# Recognition of a HutD family protein by a minibinder

The site on this HutD family protein from Rubrivivax posed a problem of mixed chemistry. Backbone groups along a strand offered hydrogen bonds, while tryptophans, leucines and prolines lay among charged aspartates and arginines. A partner had to cover the nonpolar surface and also compensate any polar group that it separated from water.

Target sequence: MITVHATDVAPRPWANGGGRTRELVAGPRGGHWRWRLSLAELEADGPFSSLPGVWRWLALVEGDAVELEFDDRVLALRPGDPPLAFDGALPPRCRLHGGRARALNLMLRDLDGSLALERGTAPLQALYEPATRTLFWDLDDTPAAQAGIWVGIEPGELRWR

Starting minibinder, 80 residues: MKYEVEKLKIFRTEKMAMVLAKVGNYYIQAFNDEDGNLVAEIFDVKKSYSKPIAEITLPLDISEVDEEVIKEILEEYEKQ

The two are predicted to dock like this:
Amino acid sequence: MITVHATDVAPRPWANGGGRTRELVAGPRGGHWRWRLSLAELEADGPFSSLPGVWRWLALVEGDAVELEFDDRVLALRPGDPPLAFDGALPPRCRLHGGRARALNLMLRDLDGSLALERGTAPLQALYEPATRTLFWDLDDTPAAQAGIWVGIEPGELRWR
Amino acid sequence: MKYEVEKLKIFRTEKMAMVLAKVGNYYIQAFNDEDGNLVAEIFDVKKSYSKPIAEITLPLDISEVDEEVIKEILEEYEKQ
Repeated sequence: MITVHATDVAPRPWANGGGRTRELVAGPRGGHWRWRLSLAELEADGPFSSLPGVWRWLALVEGDAVELEFDDRVLALRPGDPPLAFDGALPPRCRLHGGRARALNLMLRDLDGSLALERGTAPLQALYEPATRTLFWDLDDTPAAQAGIWVGIEPGELRWR
Repeated sequence: MKYEVEKLKIFRTEKMAMVLAKVGNYYIQAFNDEDGNLVAEIFDVKKSYSKPIAEITLPLDISEVDEEVIKEILEEYEKQ
């Protein structure tokens, strides 16, 4: 198990000024990542980036509700709501209901994964704990303090040794 | 110089292969690059996991990875 404190990760501002992102983990690091988990601060209304070939999961973890405006639907998302999945090629516009909000964002290229409110069965798992802004990465056992967002990544057939 | 591999997970799909390993305070994740070489990112678990402390490239396919390859990666790192 690896512990990542979000406050130890330098935020990178978005080009449009609408927020900032902390990349908690990625495999591999850099532009060729196959999975990327980040904590975003949503600071103004605006579009999410278009990411063709990327499947996305989003969970609101702090702040007031936001509205996500897709081409075919509008959804409200609040802290504690089930995480939302969407095609990165067709991103929403975000509208803030209040001040700033924080969202956990999982991005996947050519592999399966999820965010969930309950632990799944994926061979690569993590837990994000909003109360401490801490990610417990590559979990085998459940941590002692356990309200949070479960991350599952299914990178294919697993061989142990 | 003695390493004990505490964790070794090897994953593969038709499009991706990945290795995750833990040796003491080292955490390693490795992938094949576009040229087929094994690129290993080494992290110190007592430091931030946001940036690797080293990157080691070996001319190996991921299917060849076992505990001895993990030890070789760390030996190569420590030579630097």

All structures and binding outcomes described here came from computation, not measurement. At each step a script made changes to the working design, meaning the best one so far, and the variant was compared with it.

## The first strand and the sheet beside it

Step 1 put glutamine in place of Ile10 and methionine in place of Tyr27. Ile10, in the binder's first strand, had lain against target Arg159 and paired with its backbone. Tyr27, in the third, had touched target Ile2 and hydrogen-bonded to Asp138. The modelled interaction became far weaker, with no reliable pose. Methionine's lack of a hydroxyl may have contributed.

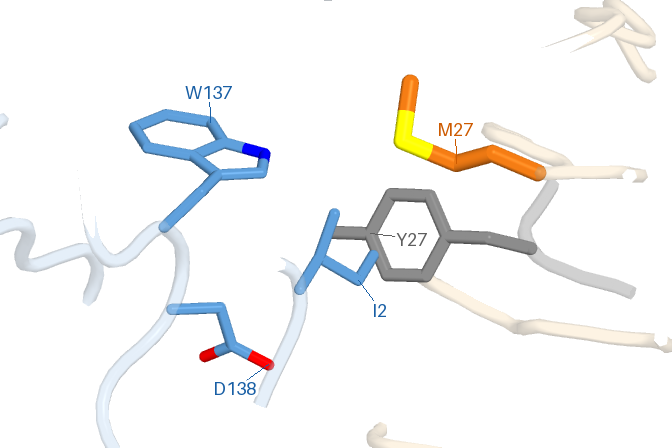
Methionine in place of Tyr27 near target Ile2, Trp137 and Asp138, with the old side chain gray, the new one orange and target residues blue. Only one of the repeated predictions is pictured each time, with dashes for its possible hydrogen bonds; the discussion ignores those that don't recur across predictions.

In step 2, leucine took the place of Lys15, a loop residue salt-bridged to target Asp110, and glycine that of Tyr27, the neighbor of target Ile2 and Asp138. The result was a much weaker modelled interaction and an uncertain pose. Two target aspartates had lost partners at once, a plausible cause.

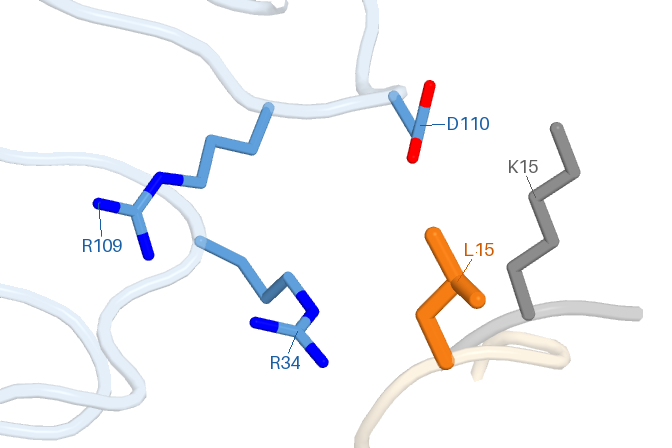
Leucine in place of Lys15, with target Arg34, Arg109 and Asp110.

Step 3 tried arginine in place of Met18, phenylalanine in place of Leu20 and leucine in place of Phe31. From the second strand, Met18 had covered target Trp35 and Pro155, and Leu20 had met Leu124. Phe31, in the third, had rested on target Gly27 and Pro28. The modelled interaction weakened sharply, leaving no trustworthy arrangement. Burying arginine in a nonpolar patch was one likely cost.

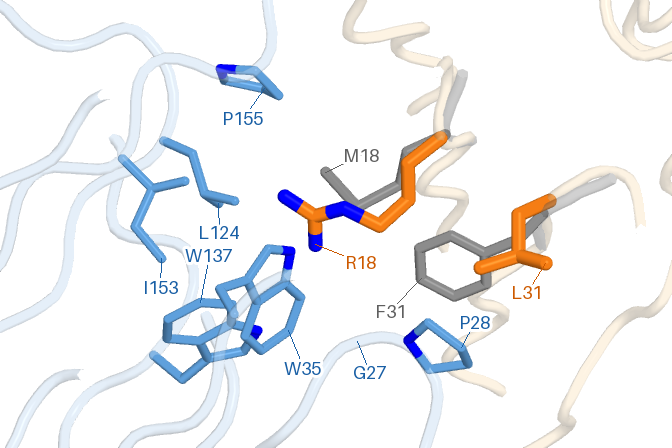
Arginine in place of Met18 and leucine in place of Phe31, overlaid on the earlier pose near target Pro28, Trp35 and Pro155.

Step 4 altered the first strand, with tyrosine in place of Leu8, glutamate in place of Lys9 and leucine in place of Arg12. Leu8 and Arg12 had paired with the target backbone at Arg161 and Glu157, while Lys9 had formed salt bridges with target Asp138 and Asp140. This variant had a far weaker modelled interaction and could not be placed reliably. Repulsion between glutamate and the aspartates offered the simplest explanation.

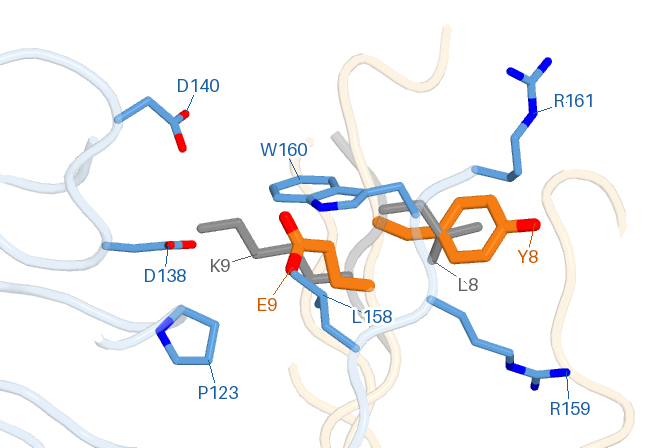
Glutamate in place of Lys9 and tyrosine in place of Leu8, overlaid on the earlier pose near target Asp138, Asp140 and Arg161.

Arginine in place of Glu41 and aspartate in place of Glu67 made up step 5. Glu41, in the fourth strand, had touched target Pro28 and hydrogen-bonded to the backbone of Arg29; Glu67, in the helix, had only grazed target Arg161. The modelled interaction grew much weaker, and no dependable pose emerged. Arginine probably could not accept that hydrogen bond and may have repelled the target's arginine.

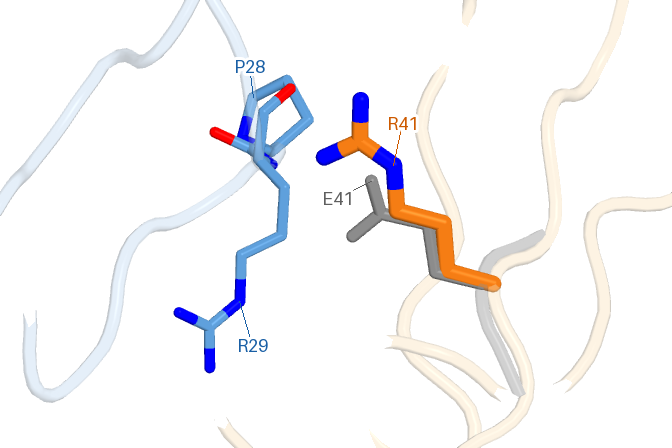
Arginine in place of Glu41, overlaid on the earlier pose beside target Pro28 and Arg29.

## The nonpolar center and its borders

Step 6, still built on the starting design, introduced phenylalanine in place of Met16 and isoleucine in place of Met18. The first methionine had touched target Arg34 and Leu111, the second Trp35 and Pro155. The modelled interaction became stronger, and both changes entered the working design.

Phe16 kept the same partners, while Ile18 met target Gly27, Pro28 and Trp35. Binder Leu20 also reached Trp35, although binder Ile10 lost its backbone bond to target Arg159. Side chains less flexible than methionine may have filled this region at a lower cost in lost motion, but neither change could be credited alone.

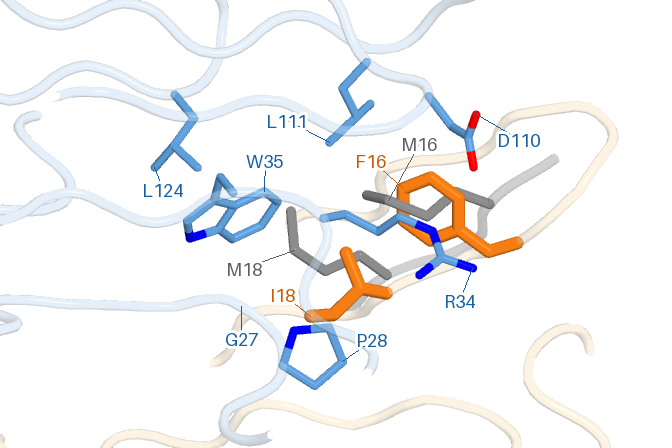
Phenylalanine in place of Met16 and isoleucine in place of Met18, with target Pro28, Arg34, Trp35 and Leu111.

Step 7 placed leucine at the binder's Ile18, over target Gly27, Pro28 and Trp35, and arginine at Tyr27, beside target Ile2 and Asp138. A far weaker modelled interaction followed, without a credible pose. Although arginine could in principle pair with aspartate, every replacement of Tyr27 had accompanied a large loss, suggesting that its ring and hydroxyl mattered.

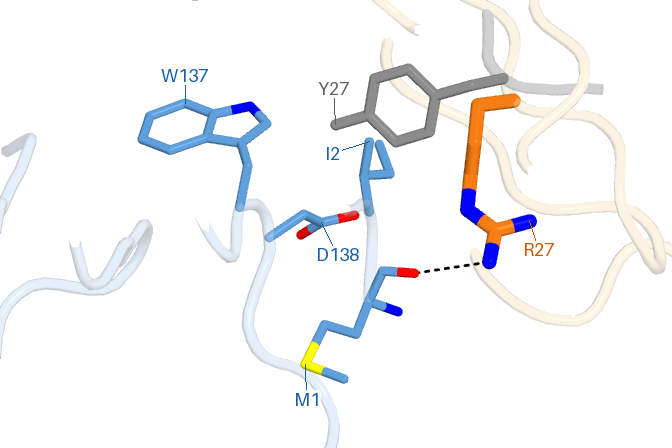
Arginine in place of Tyr27, with target Ile2, Trp137 and Asp138.

Step 8 combined glutamate in place of Lys9, the partner of target Asp138 and Asp140, with lysine in place of Tyr49. That loop tyrosine had covered target Ile2, Val4, Val25 and Trp137. The modelled interaction weakened greatly and the pose became uncertain. Either mismatch might have sufficed: an acid facing acids, or a charge facing a hydrophobic cluster.

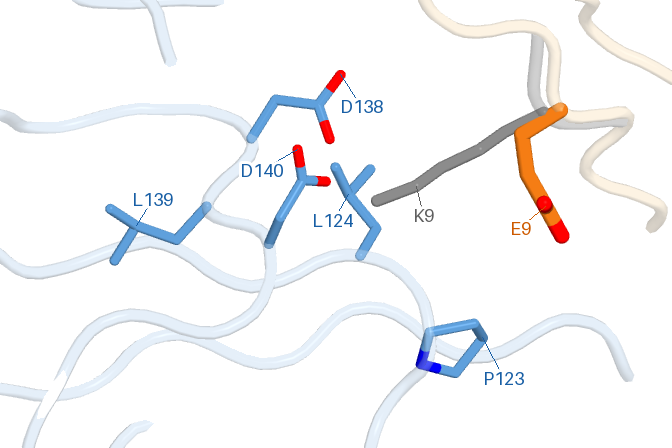
Glutamate in place of Lys9, overlaid on the earlier pose near target Pro123, Asp138 and Asp140.

In step 9, arginine stood in place of Lys15, by then only brushing target Asp110, and methionine in place of Phe31, which had lain on target Pro28. The modelled interaction was much weaker. Both new residues kept those contacts, so the contacts did not explain the loss. Possibly a flat ring suited the proline better than a flexible chain did.

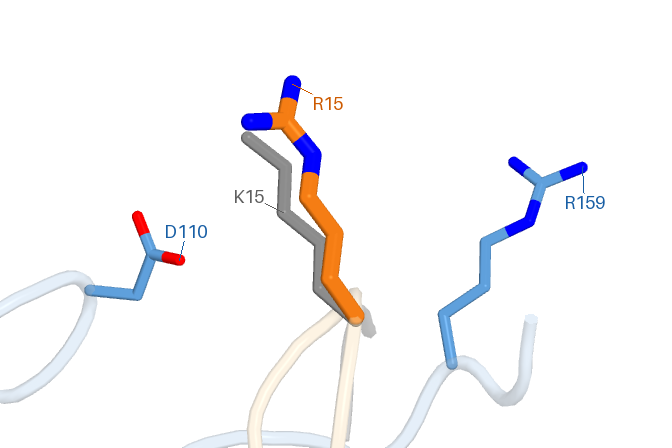
Arginine in place of Lys15, with target Asp110 and Arg159.

## The third strand and the flanking loops

Step 10 brought methionine in place of Gln29 and isoleucine in place of Pro52. The third-strand glutamine had hydrogen-bonded to the backbone of target Ala26, and the loop proline had lightly touched target Arg29. The modelled interaction became far weaker, with no convincing placement. Methionine may have left a target backbone group covered but unpaired.

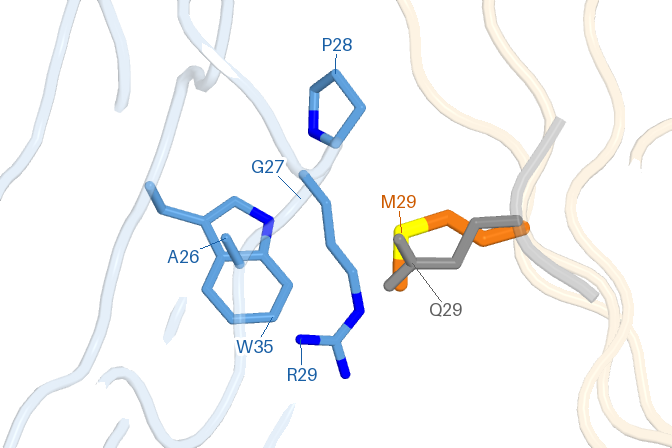
Methionine in place of Gln29, with target Ala26, Gly27 and Trp35.

Step 11 set lysine in place of Leu20, asparagine in place of Gln29 and lysine in place of Glu34. On the target, the leucine had covered Trp35 and Leu124, the glutamine had bonded to Ala26, and the loop glutamate had skimmed His32. The modelled interaction weakened severely, and the binder's position was unresolved. Likely causes included a buried charge at position 20 and an amide too short to reach its partner.

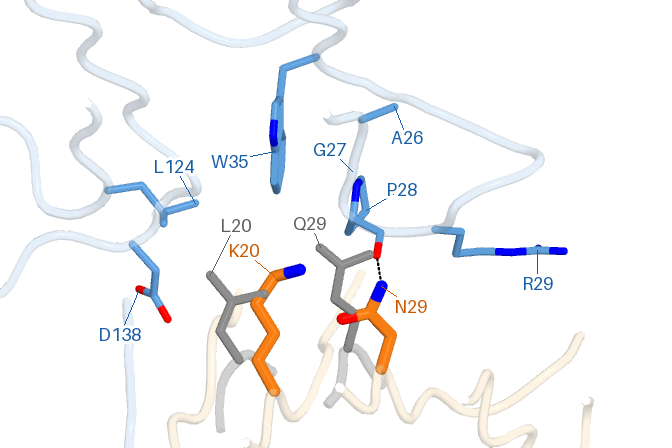
Lysine in place of Leu20 and asparagine in place of Gln29, with target Ala26, Trp35 and Leu124.

Step 12 paired threonine in place of Glu14, a loop residue without a lasting target contact, with tyrosine in place of Phe31, on target Pro28. Together they strengthened the modelled interaction and were carried forward.

Thr14 hydrogen-bonded to target Glu157 through both backbone and side chain, and Tyr31 stayed on the proline. Binder Glu41 gained a bond to the backbone of target Gly30. Exchanging an acid for a hydrogen-bond donor near Glu157 plausibly helped, though tyrosine's share could not be separated.

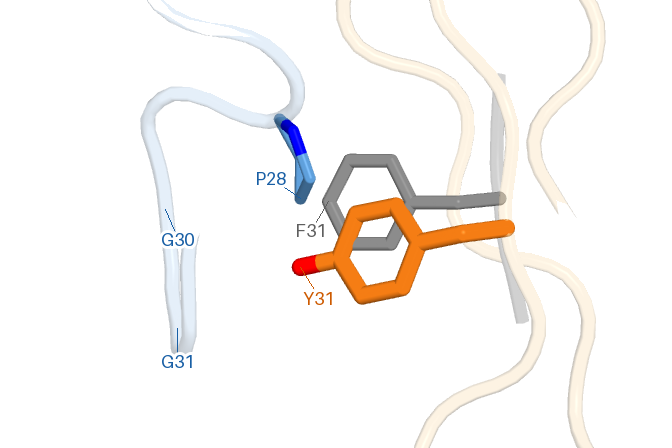
Tyrosine in place of Phe31, with target Pro28, Gly30 and Gly31.

## The second strand and its neighbors

Step 13 put glutamate in place of both Ile18, which had covered target Gly27, Pro28 and Trp35, and Gln29, the partner of target Ala26. The modelled interaction turned far weaker and yielded no reliable pose. Two carboxylates were probably too costly to strip of water against this largely nonpolar surface.

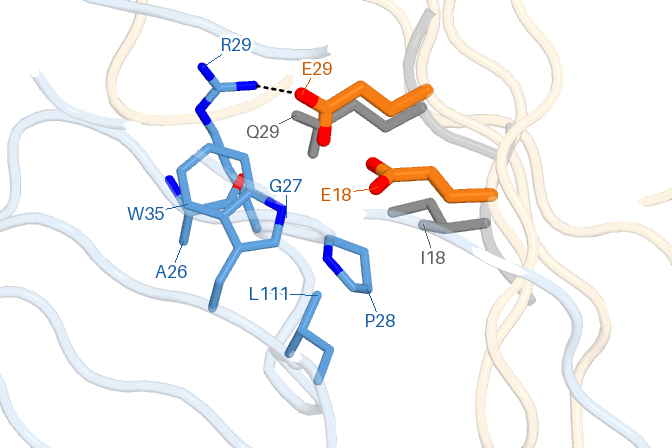
Glutamate in place of Ile18 and Gln29, with target Ala26, Pro28 and Trp35.

In step 14, phenylalanine took the place of Ile18 on that same patch, and glutamine that of Glu34, at the fringe of target His32. Much of the modelled interaction's strength was lost. Phe18 retained target Trp35 but not Gly27 or Pro28, Gln34 found no stable partner, and binder Phe11 left target Ile153 and Glu154. The ring may have been too bulky, shifting its neighbors.

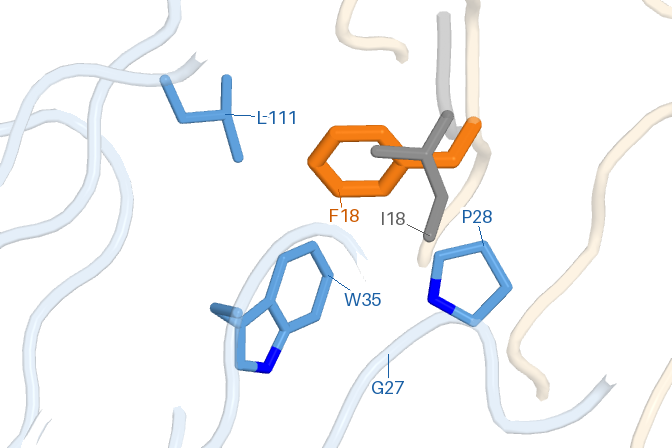
Phenylalanine in place of Ile18, with target Gly27, Pro28, Trp35 and Leu111.

Step 15 tried asparagine in place of Thr13 and tryptophan in place of Leu20. The first-strand threonine had touched target Asp110, Leu111 and Glu157, and the leucine had touched Trp35 and Leu124. The modelled interaction came out far weaker. Asn13 bonded to the backbone of target Asp110, while Trp20 kept only Leu124. Crowding by the large indole was a reasonable suspicion.

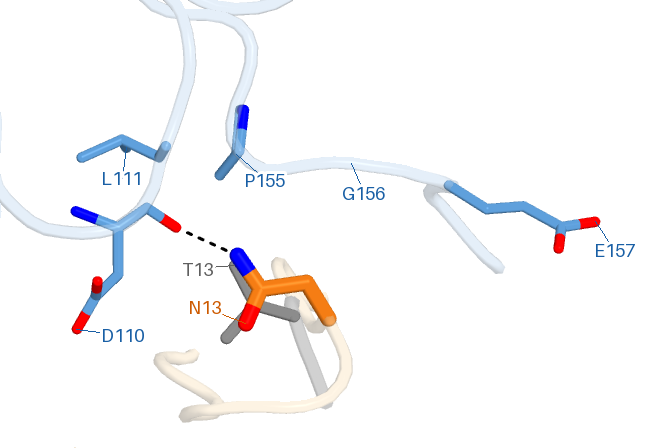
Asparagine in place of Thr13, with target Asp110, Leu111 and Glu157.

Step 16 returned methionine in place of Phe16 and phenylalanine in place of Tyr31, and added tyrosine in place of Phe43 in the fourth strand. The old rings had met target Arg34, Pro28 and Arg29, respectively. The modelled interaction weakened greatly. Met16 made only glancing contacts, Phe31 stayed on the proline, and Tyr43 bonded to the backbone of target Ala26. That new bond apparently did not offset looser packing elsewhere.

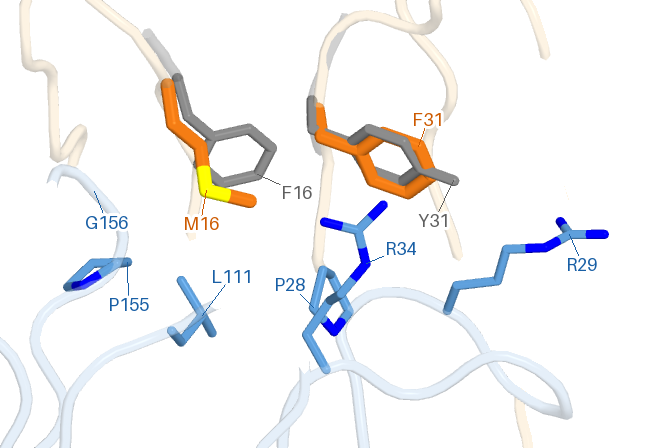
Methionine in place of Phe16 and phenylalanine in place of Tyr31, with the old binder overlaid on the new pose near target Pro28, Arg34 and Leu111.

Step 17 used tyrosine in place of Lys15, which had grazed target Asp110, and tryptophan in place of Phe16, which had leaned on target Arg34. The modelled interaction proved much weaker. Tyr15 held no consistent contact, yet Trp16 touched both Arg34 and Leu111 of the target. The contacts gave no clear explanation, though the lost positive charge or the larger ring could have mattered.

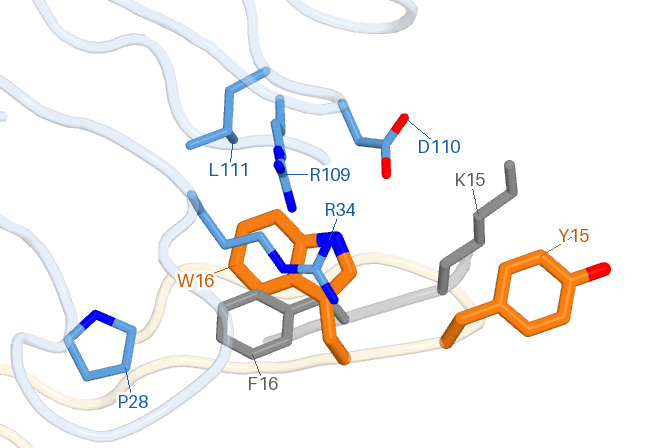
Tryptophan in place of Phe16 and tyrosine in place of Lys15, with target Arg34, Asp110 and Leu111.

## The paired strand and the aromatic loop

Step 18 introduced phenylalanine in place of Ile10, asparagine in place of Thr13 and phenylalanine in place of Tyr49. Ile10 had by then no persistent target contact, Thr13 had touched target Asp110, Leu111 and Glu157, and Tyr49 had covered target Ile2, Val4, Val25 and Trp137. The modelled interaction grew stronger, and all three changes were kept.

Phe10 lay against target Arg159 and restored the backbone pairing there. Asn13 bonded to the target backbone at Asp110 and Pro155, and Phe49 preserved the tyrosine's contacts without a hydroxyl. A better-seated first strand was a likely reason, although no change was isolated. The presence of Asn13 here also suggested that tryptophan had been the main liability in step 15.

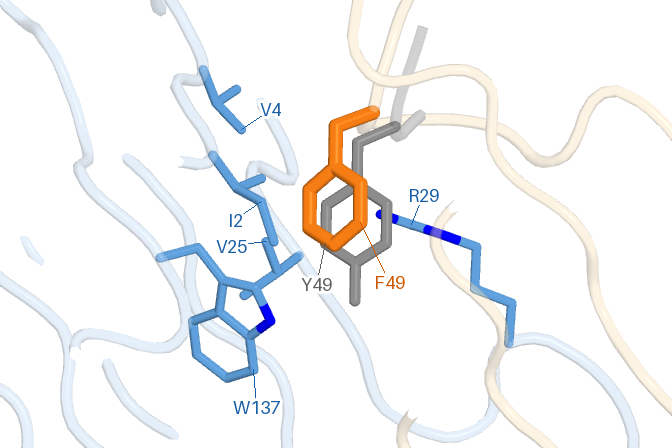
Phenylalanine in place of Tyr49, with target Ile2, Val4, Val25 and Trp137.

## The whole interface

The design from step 18 was the best overall, with a modelled interaction far stronger than at the start. It carried Phe10, Asn13, Thr14, Phe16, Ile18, Tyr31 and Phe49.

Final sequence: MKYEVEKLKFFRNTKFAIVLAKVGNYYIQAYNDEDGNLVAEIFDVKKSFSKPIAEITLPLDISEVDEEVIKEILEEYEKQ

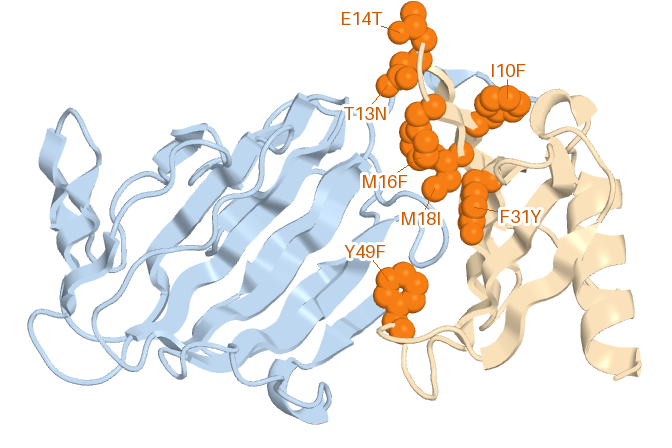
The final complex, with the target pale blue, the binder pale orange and side chains that differ from the start as orange spheres.

The predictions favored a binder whose first strand paired with the target backbone at Glu157 and Arg159, with Phe11 covering target Pro123, Pro155 and Leu158. They favored lysines at binder positions 7 and 9 opposite target Asp138 and Asp140, and at 15 near Asp110. In the center, the preferred residues were nonpolar and closely sized: phenylalanine at 16, isoleucine at 18 on target Trp35, and leucine at 20 on target Leu124.

Around them, the predictions favored tyrosine at 27 beside target Asp138, an aromatic ring at 31 on target Pro28, and another at 49 over the target's Ile2 and Trp137 cluster. Binder Asn13, Gln29 and Glu41 supplied hydrogen bonds to the target backbone.

Since changes always came in groups, each preference remained an inference. On that basis, the predictions argued against charges or large rings at binder positions 18 and 20, reversed charges at 9 and 41, and the loss of the glutamine at 29 or the rings at 27, 31 and 49.